Student: The target is Transmembrane protein 53 from Teleostei: MMSRSAAAGGVSALKISKTITFYMNESAVAATPLQGAARPLLLLLPWLGCRPQALAKYCELYFRTGFDVLVVESEVSQFLWPRWGLEYGAKLVEVLRSDRFAQRPLLVHAFSIGGYTFTQLLIHVSRDPQRHQDLTNRIKRSHL

The starting minibinder is: MEMVLESENGVKIYFRREGDDIYLIIETPDGRKEIDLSNLKPKDIMEAHRELAKALKKYGIPNIILDLFPQ

In silico complex, binder last:
Amino acid sequence: MMSRSAAAGGVSALKISKTITFYMNESAVAATPLQGAARPLLLLLPWLGCRPQALAKYCELYFRTGFDVLVVESEVSQFLWPRWGLEYGAKLVEVLRSDRFAQRPLLVHAFSIGGYTFTQLLIHVSRDPQRHQDLTNRIKRSHL
Amino acid sequence: MEMVLESENGVKIYFRREGDDIYLIIETPDGRKEIDLSNLKPKDIMEAHRELAKALKKYGIPNIILDLFPQ
């Protein structure tokens, strides 16, 4: 039951959850059909209260650079209750391992409390590195 | 098996486990930082984020950008 909306300029959005939204530039996908599903993914973790206009600027920048964008919004509760932040990191890992995202080279750009969220992801991965080795390799090395 | 993030210019970031304890280690040309994350306290996780951001800003890892403030 995921809602979709078309943004101006041929950008589409897919809500993965309340706080996780995938944005793609459909014009770029049509221009490179053999590489469309394998386009690099930018994991964008913005600051608390980031407004849509600021988010759109970063999305546009990364679309022009050749990325699709996965936006992961943090909530203050995840900072105040670190166990909830760790669970959110675990959820994000499972999203990144899903069929839609698993094969994409990964770049991470995090701001402020979004960086805290990314750190919680790293802590989660570190508790079972063997299980998460593929994701760790995607973060360490990318052939962009 | 251990999680390690490395850059070509001398940053090495990894986690070290000793039983139930877990430590974040950040090694740069300027030195080594160790942060005890065993108890998941917000202050220690925030310190880890801050030290990661400082190391990555100065030395870089190609696929990770951490900004302490929005621009």
């Amino acid at each position: 039951m995921m809602s979709r909306s078309a943004a101006a300029g041929g950008v589409s959005a897919l809500k993965i959850s309340k706080t996780i939204t995938f944005y793609m530039n459909e014009s770029a996908v049509a221009a490179t059909p053999l590489q469309g599903a394998a386009r690099p993914l930018l994991l964008l973790l913005p600051w608390l209260g980031c407004r849509p206009q600021a988010l759109a600027k970063y999305c546009e920048l990364y679309f022009r650079t050749g990325f699709d964008v996965l936006v992961v919004e943090s909530e203050v509760s995840q900072f105040l209750w670190p166990r909830w932040g760790l669970e959110y990191g675990a959820k994000l890992v499972e999203v990144l391992r899903s069929d839609r995202f698993a094969q994409r080279p990964l770049l991470v750009h995090a701001f402020s409390i979004g960086g805290y969220t990314f750190t919680q992801l790293l802590i989660h991965v570190s508790r079972d590195p063997q299980r998460h080795q593929d994701l760790t390799n995607r973060i360490k090395r990318s052939h962009l | 098996m251990e999680m390690v993030l490395e850059s070509e210019n001398g940053v090495k970031i990894y986690f070290r486990r000793e039983g139930d304890d877990i430590y974040l280690i950040i090694e740069t040309p300027d030195g080594r930082k160790e942060i005890d994350l065993s108890n998941l306290k917000p202050k220690d996780i925030m310190e880890a984020h801050r030290e990661l951001a400082k190391a990555l800003k100065k030395y870089g890892i190609p696929n990770i950008i951490l900004d302490l403030f929005p621009q």

Tutor: All structures and binding changes here are a model's predictions, not experimental observations.

Student: What does L to G at binder position 5 do?

Tutor: It is predicted to be harmful. L5, on the first strand, rests against the target's K140. Glycine removes that side chain and may loosen the strand, and no reliable binding pose emerges. The starting design remains the incumbent.

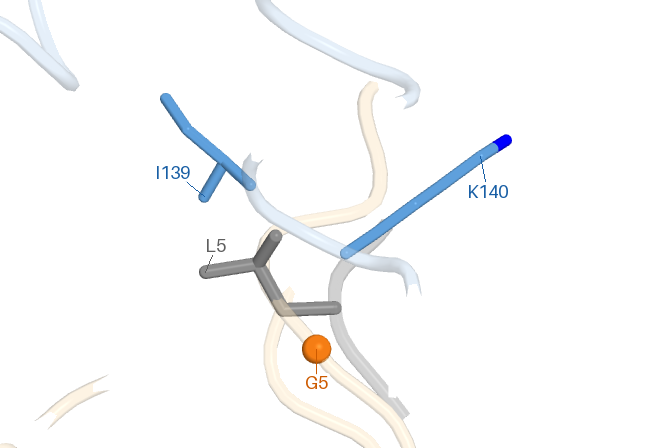
L to G at position 5 near target I139 and K140, with the old side chain gray, the new orange and target residues blue, as in all close-ups. Here and below, any dashes link polar atoms that lie close in one sampled model; the discussion ignores those that don't recur across predictions.

Student: And L to A at position 37?

Tutor: That design underperforms badly in silico. From a loop, L37 touches the target's I123. Alanine is probably too short for this hydrophobic contact, and the binder's placement becomes uncertain.

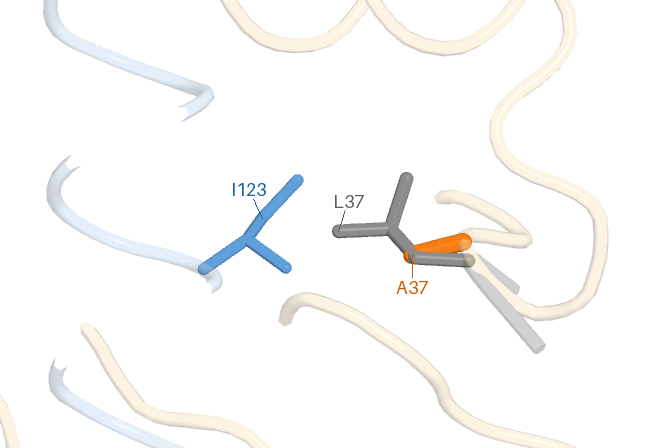
L to A at position 37, beside target I123.

Student: What about I to T at position 45?

Tutor: Much weaker binding is predicted. I45, in the binder's helix, nestles among target P82, Y116, Q120 and I123. Smaller, polar threonine likely suits this greasy patch poorly, and no convincing complex forms.

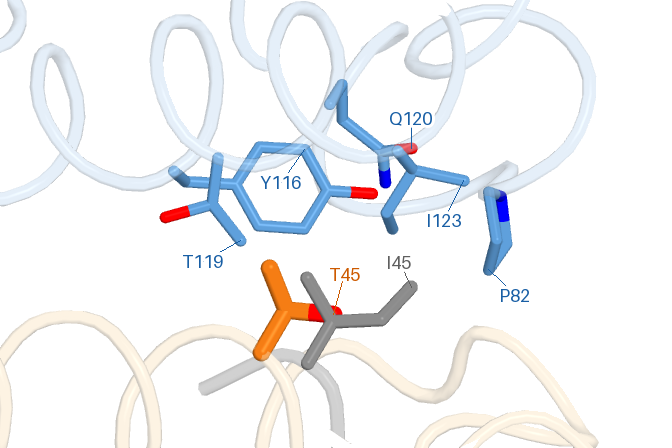
I to T at position 45, among target P82, Y116, T119, Q120 and I123.

Student: How does F to E at position 69 fare?

Tutor: It outperforms in silico and becomes the incumbent. Either loop residue only grazes the target's F111, so contacts don't explain the gain. Glutamate may simply suit an exposed spot.

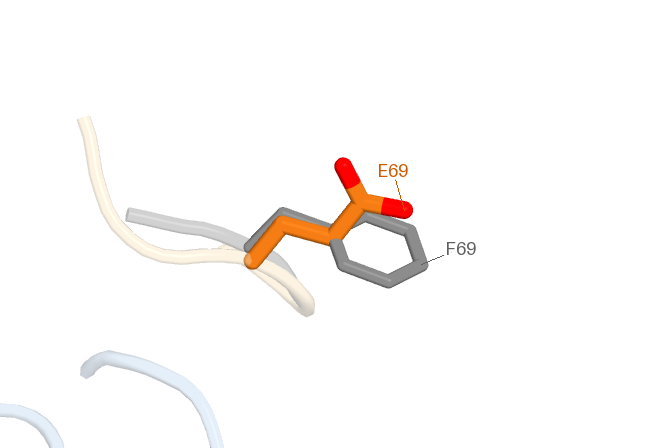
F to E at position 69, with no target residue close enough to draw.

Student: And I to T at position 64?

Tutor: This design is predicted to bind more weakly. I64, on the fifth strand, lies against target F118 and I139; threonine trades I139 for V108. Binder L66 gains F118, but H49 loses its hydrogen bond to the target's S112 backbone. The site seems to prefer a fully nonpolar residue.

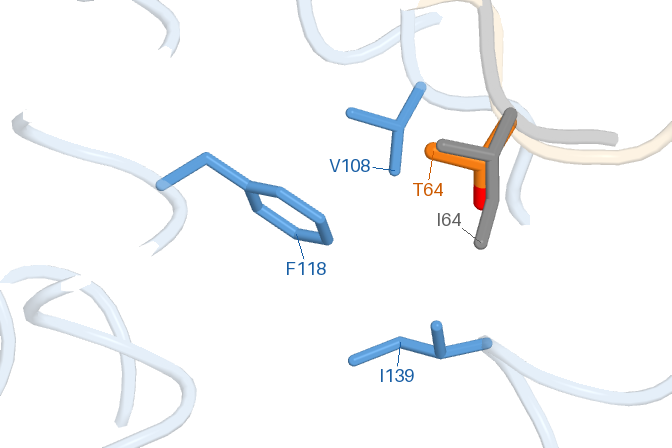
I to T at position 64, near target V108, F118 and I139.

Student: What happens with E to A at position 2?

Tutor: It underperforms in silico. Both side chains merely brush the target's P129 from the first strand, leaving the cause unclear.

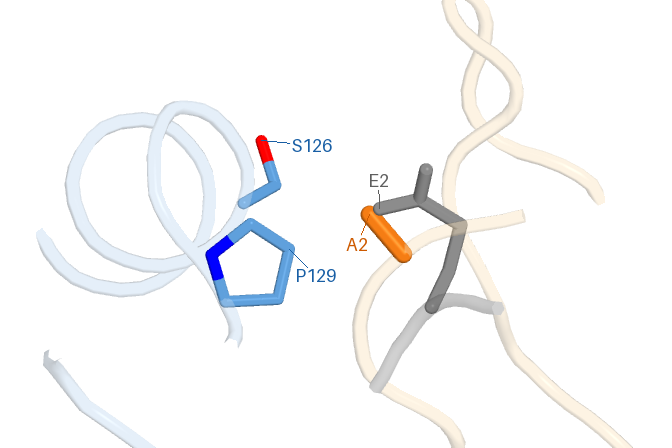
E to A at position 2, near target S126 and P129.

Student: And H to Y at position 49?

Tutor: That is predicted to be helpful, and the incumbent takes it on. In the helix, tyrosine retains histidine's hydrogen bond to the target's S112 backbone and its contact with G115, while leaning on S112 instead of Y116. Binder L66 also gains target F118. The larger ring may fill the space better.

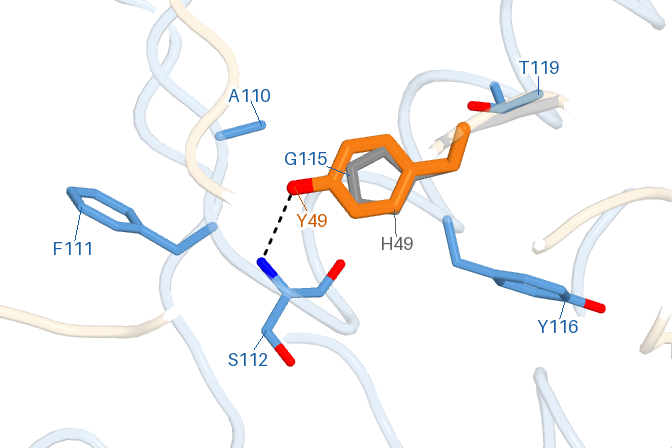
H to Y at position 49, near target S112, G115 and Y116.

Student: What about I to K at position 64?

Tutor: It is predicted to be very harmful. Lysine gives up the packing with target F118 and I139, only skimming L107, V108 and I139. Binder N63 loses hydrogen bonds to target V108 and R141, and binder Q71 leaves Y58. A charge probably fits this hydrophobic site poorly.

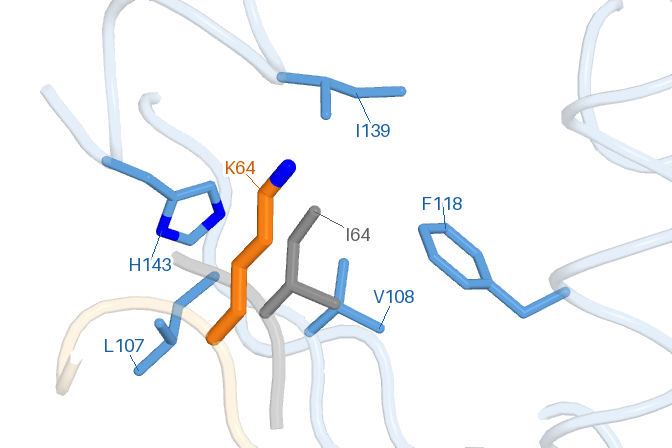
I to K at position 64, near target L107, V108, F118 and I139.

Student: And F to Y at position 15?

Tutor: The design is predicted to bind far more weakly. Both rings sit on target L122, I123 and S126 from the second strand, and binder L5 even gains I139. Contacts don't account for the drop, though burying an unpaired hydroxyl might.

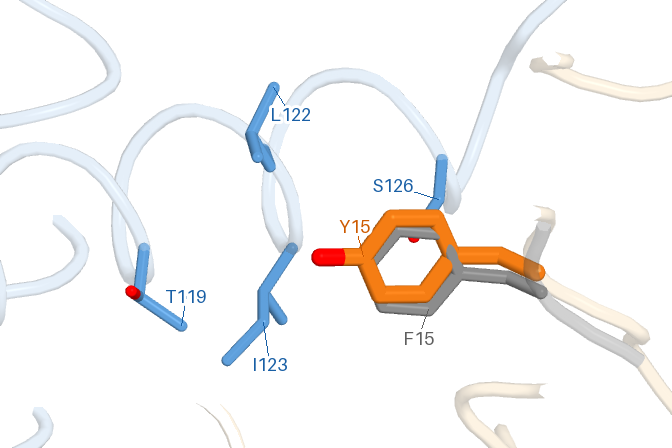
F to Y at position 15, against target T119, L122, I123 and S126.

Student: How about Y to F at position 49?

Tutor: Tighter binding is predicted, making this the incumbent. The ring stays against target S112 and G115, while the hydrogen bond to S112 disappears. That bond apparently matters less than a large nonpolar ring, perhaps because polar groups are costly to bury.

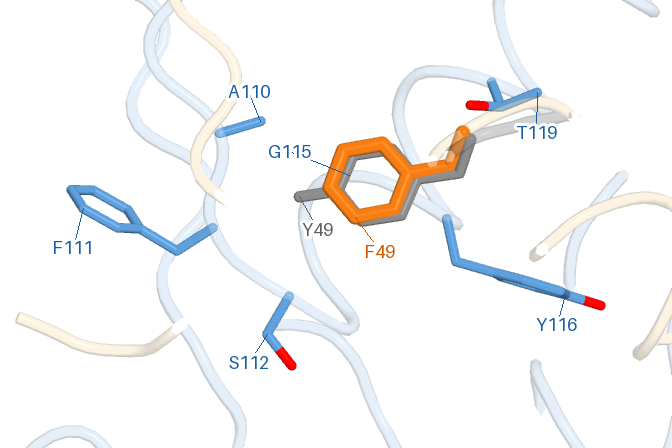
Y to F at position 49, near target S112, G115 and Y116.

Student: What does D to H at position 67 do?

Tutor: It underperforms severely in silico. D67, on the fifth strand, hydrogen-bonds to target H109, pairs with the backbone of A110 and S112, and touches F111. With histidine, no dependable pose is found, suggesting that the small acidic side chain helps secure this pairing.

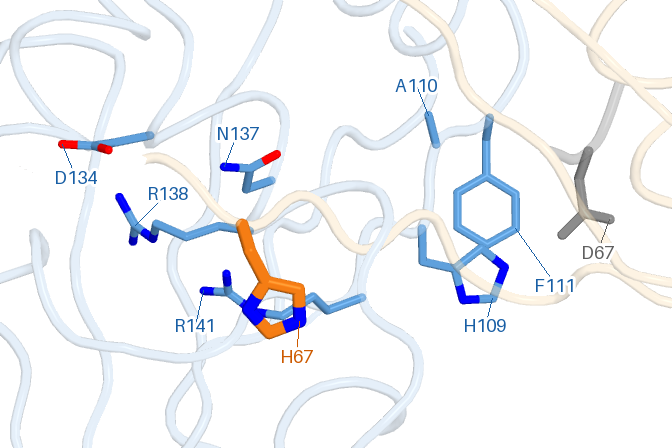
D to H at position 67, overlaid on the earlier pose near target H109, A110 and F111.

Student: And L to P at position 68?

Tutor: It is predicted to be harmless, with no real gain, so the incumbent stands. Either residue scarcely meets the target's S112, and the loop seems to accommodate proline's rigidity.

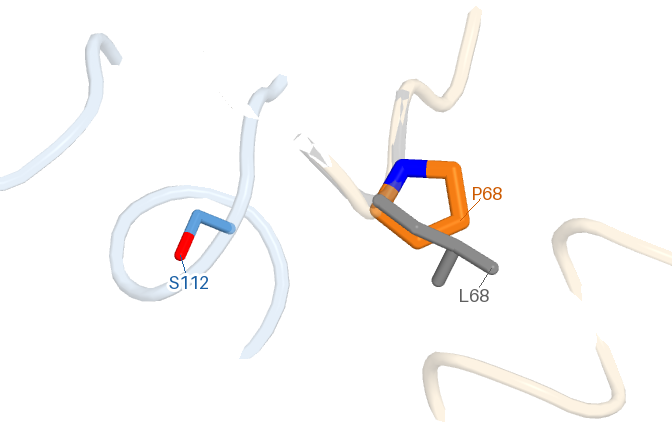
L to P at position 68, beside target S112.

Student: What about I to V at position 65?

Tutor: Predicted binding is about the same, and I65 stays. Valine preserves the backbone hydrogen bonds to target V108 and A110 and the contact with H109. Both residues are beta-branched and suit a strand.

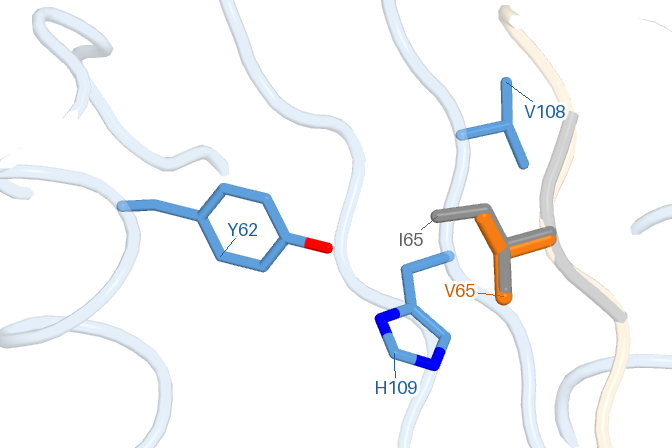
I to V at position 65, near target Y62, V108 and H109.

Student: And N to M at position 63?

Tutor: That substitution is predicted to be harmful. From its loop, N63 hydrogen-bonds to the backbone of target L106, I139 and R141. Methionine keeps the V108 backbone pairing and S142 contact and adds L107, but lacks the amide for those bonds, which probably explains the loss.

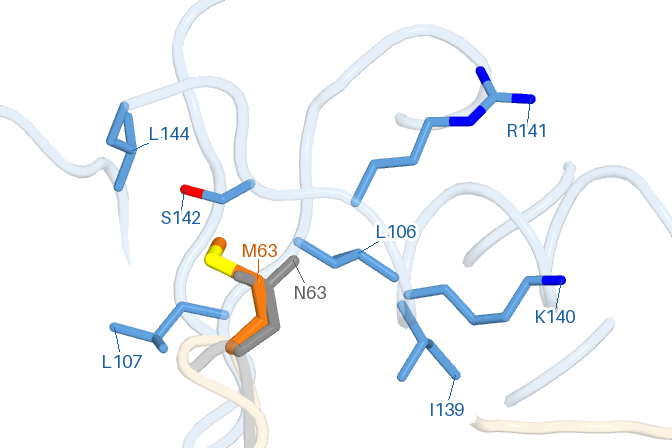
N to M at position 63, near target L106, L107, I139, R141 and S142.

Student: How does L to H at position 5 fare?

Tutor: It is predicted to bind much more weakly. L5 now contacts target L122 as well as K140, and histidine leaves the pose unresolved. Taken with glycine, this suggests a need for nonpolar bulk.

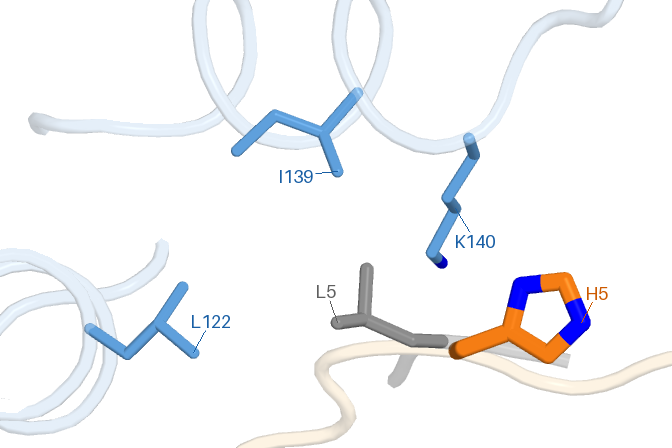
L to H at position 5, near target L122, I139 and K140.

Student: What about I to K at position 64 on the present incumbent?

Tutor: It underperforms heavily in silico here too. Lysine abandons target F118 and I139 for H109. Binder E2 gains P129, and binder M3 gains a backbone hydrogen bond to K140 but loses L122, V125 and T136. The charge appears to shift the whole fit.

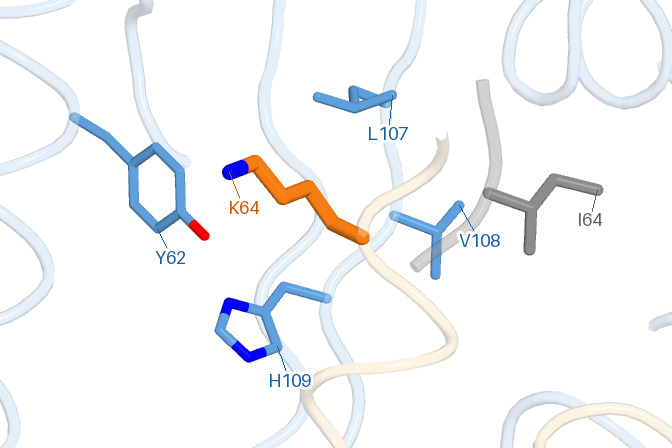
I to K at position 64, with the old binder overlaid on the new pose near target Y62, L107, V108 and H109.

Student: And L to Q at position 68?

Tutor: Weaker binding is predicted. Glutamine brushes target F111 instead of S112. The binder's tail rearranges: E69 gains target W47 and P70 gains F111, while Q71 loses Y58 and F111. Since proline is tolerated, that shift is a likelier cause than losing leucine itself.

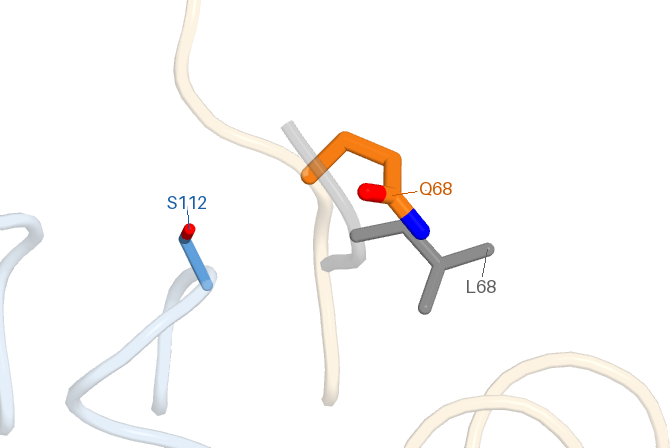
L to Q at position 68, beside target S112.

Student: What about M to E at position 1?

Tutor: It is predicted to be harmless but no better, so M1 stays. Methionine skims target P129, Q130 and Q133, and glutamate just P129 and Q130. Binder Q71 loses F111 at no evident cost.

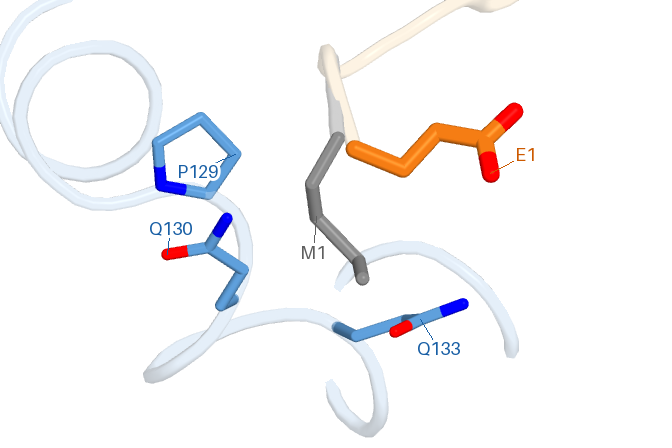
M to E at position 1, near target P129, Q130 and Q133.

Student: And E to L at position 6?

Tutor: This design outperforms in silico and becomes the incumbent. Neither residue on this first strand touches the target consistently, so the effect is presumably indirect. Binder M3 gains target S126 and P129, and binder R17 hydrogen-bonds to the R127 backbone, while L5 loses K140 and F15 loses I123.

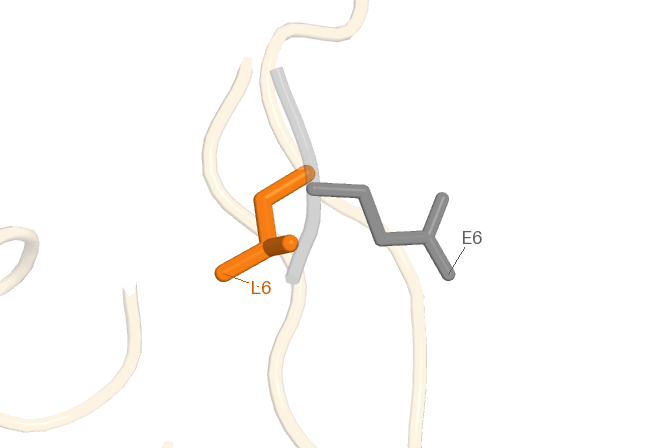
E to L at position 6, with no target residue close enough to draw.

Student: Which design is best overall?

Tutor: This last one, carrying E to L at position 6, H to F at position 49 and F to E at position 69: MEMVLLSENGVKIYFRREGDDIYLIIETPDGRKEIDLSNLKPKDIMEAFRELAKALKKYGIPNIILDLEPQ

It is predicted to bind far more tightly than the start, with a confidently modelled interface.

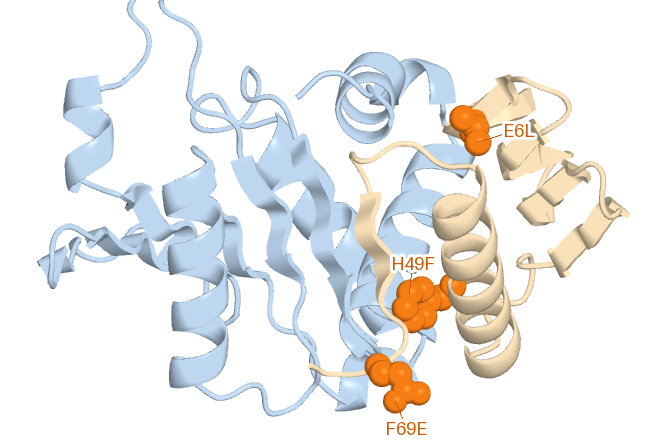
The final complex, with the target pale blue, the binder pale orange and the substituted side chains as orange spheres.

Student: So what does this target want from a binder?

Tutor: The predictions favor a strand paired with target V108, A110 and S112 through binder positions 63 to 67. It works best with asparagine at 63 and aspartate at 67 for hydrogen bonding, isoleucine at 64 against target I139, and isoleucine or valine at 65.

They also favor nonpolar side chains along the target's helix: binder L5 and F15 at L122, L37 and I45 at I123, and F49 over S112 and G115. At the margins, leucine at 6 and glutamate at 2 and 69 are preferred for less certain reasons.

They disfavor shrinking the hydrophobic anchors, putting polar or charged groups at 5, 15, 45 or 64, replacing the hydrogen-bonding side chains at 63 and 67, and placing glutamine at 68.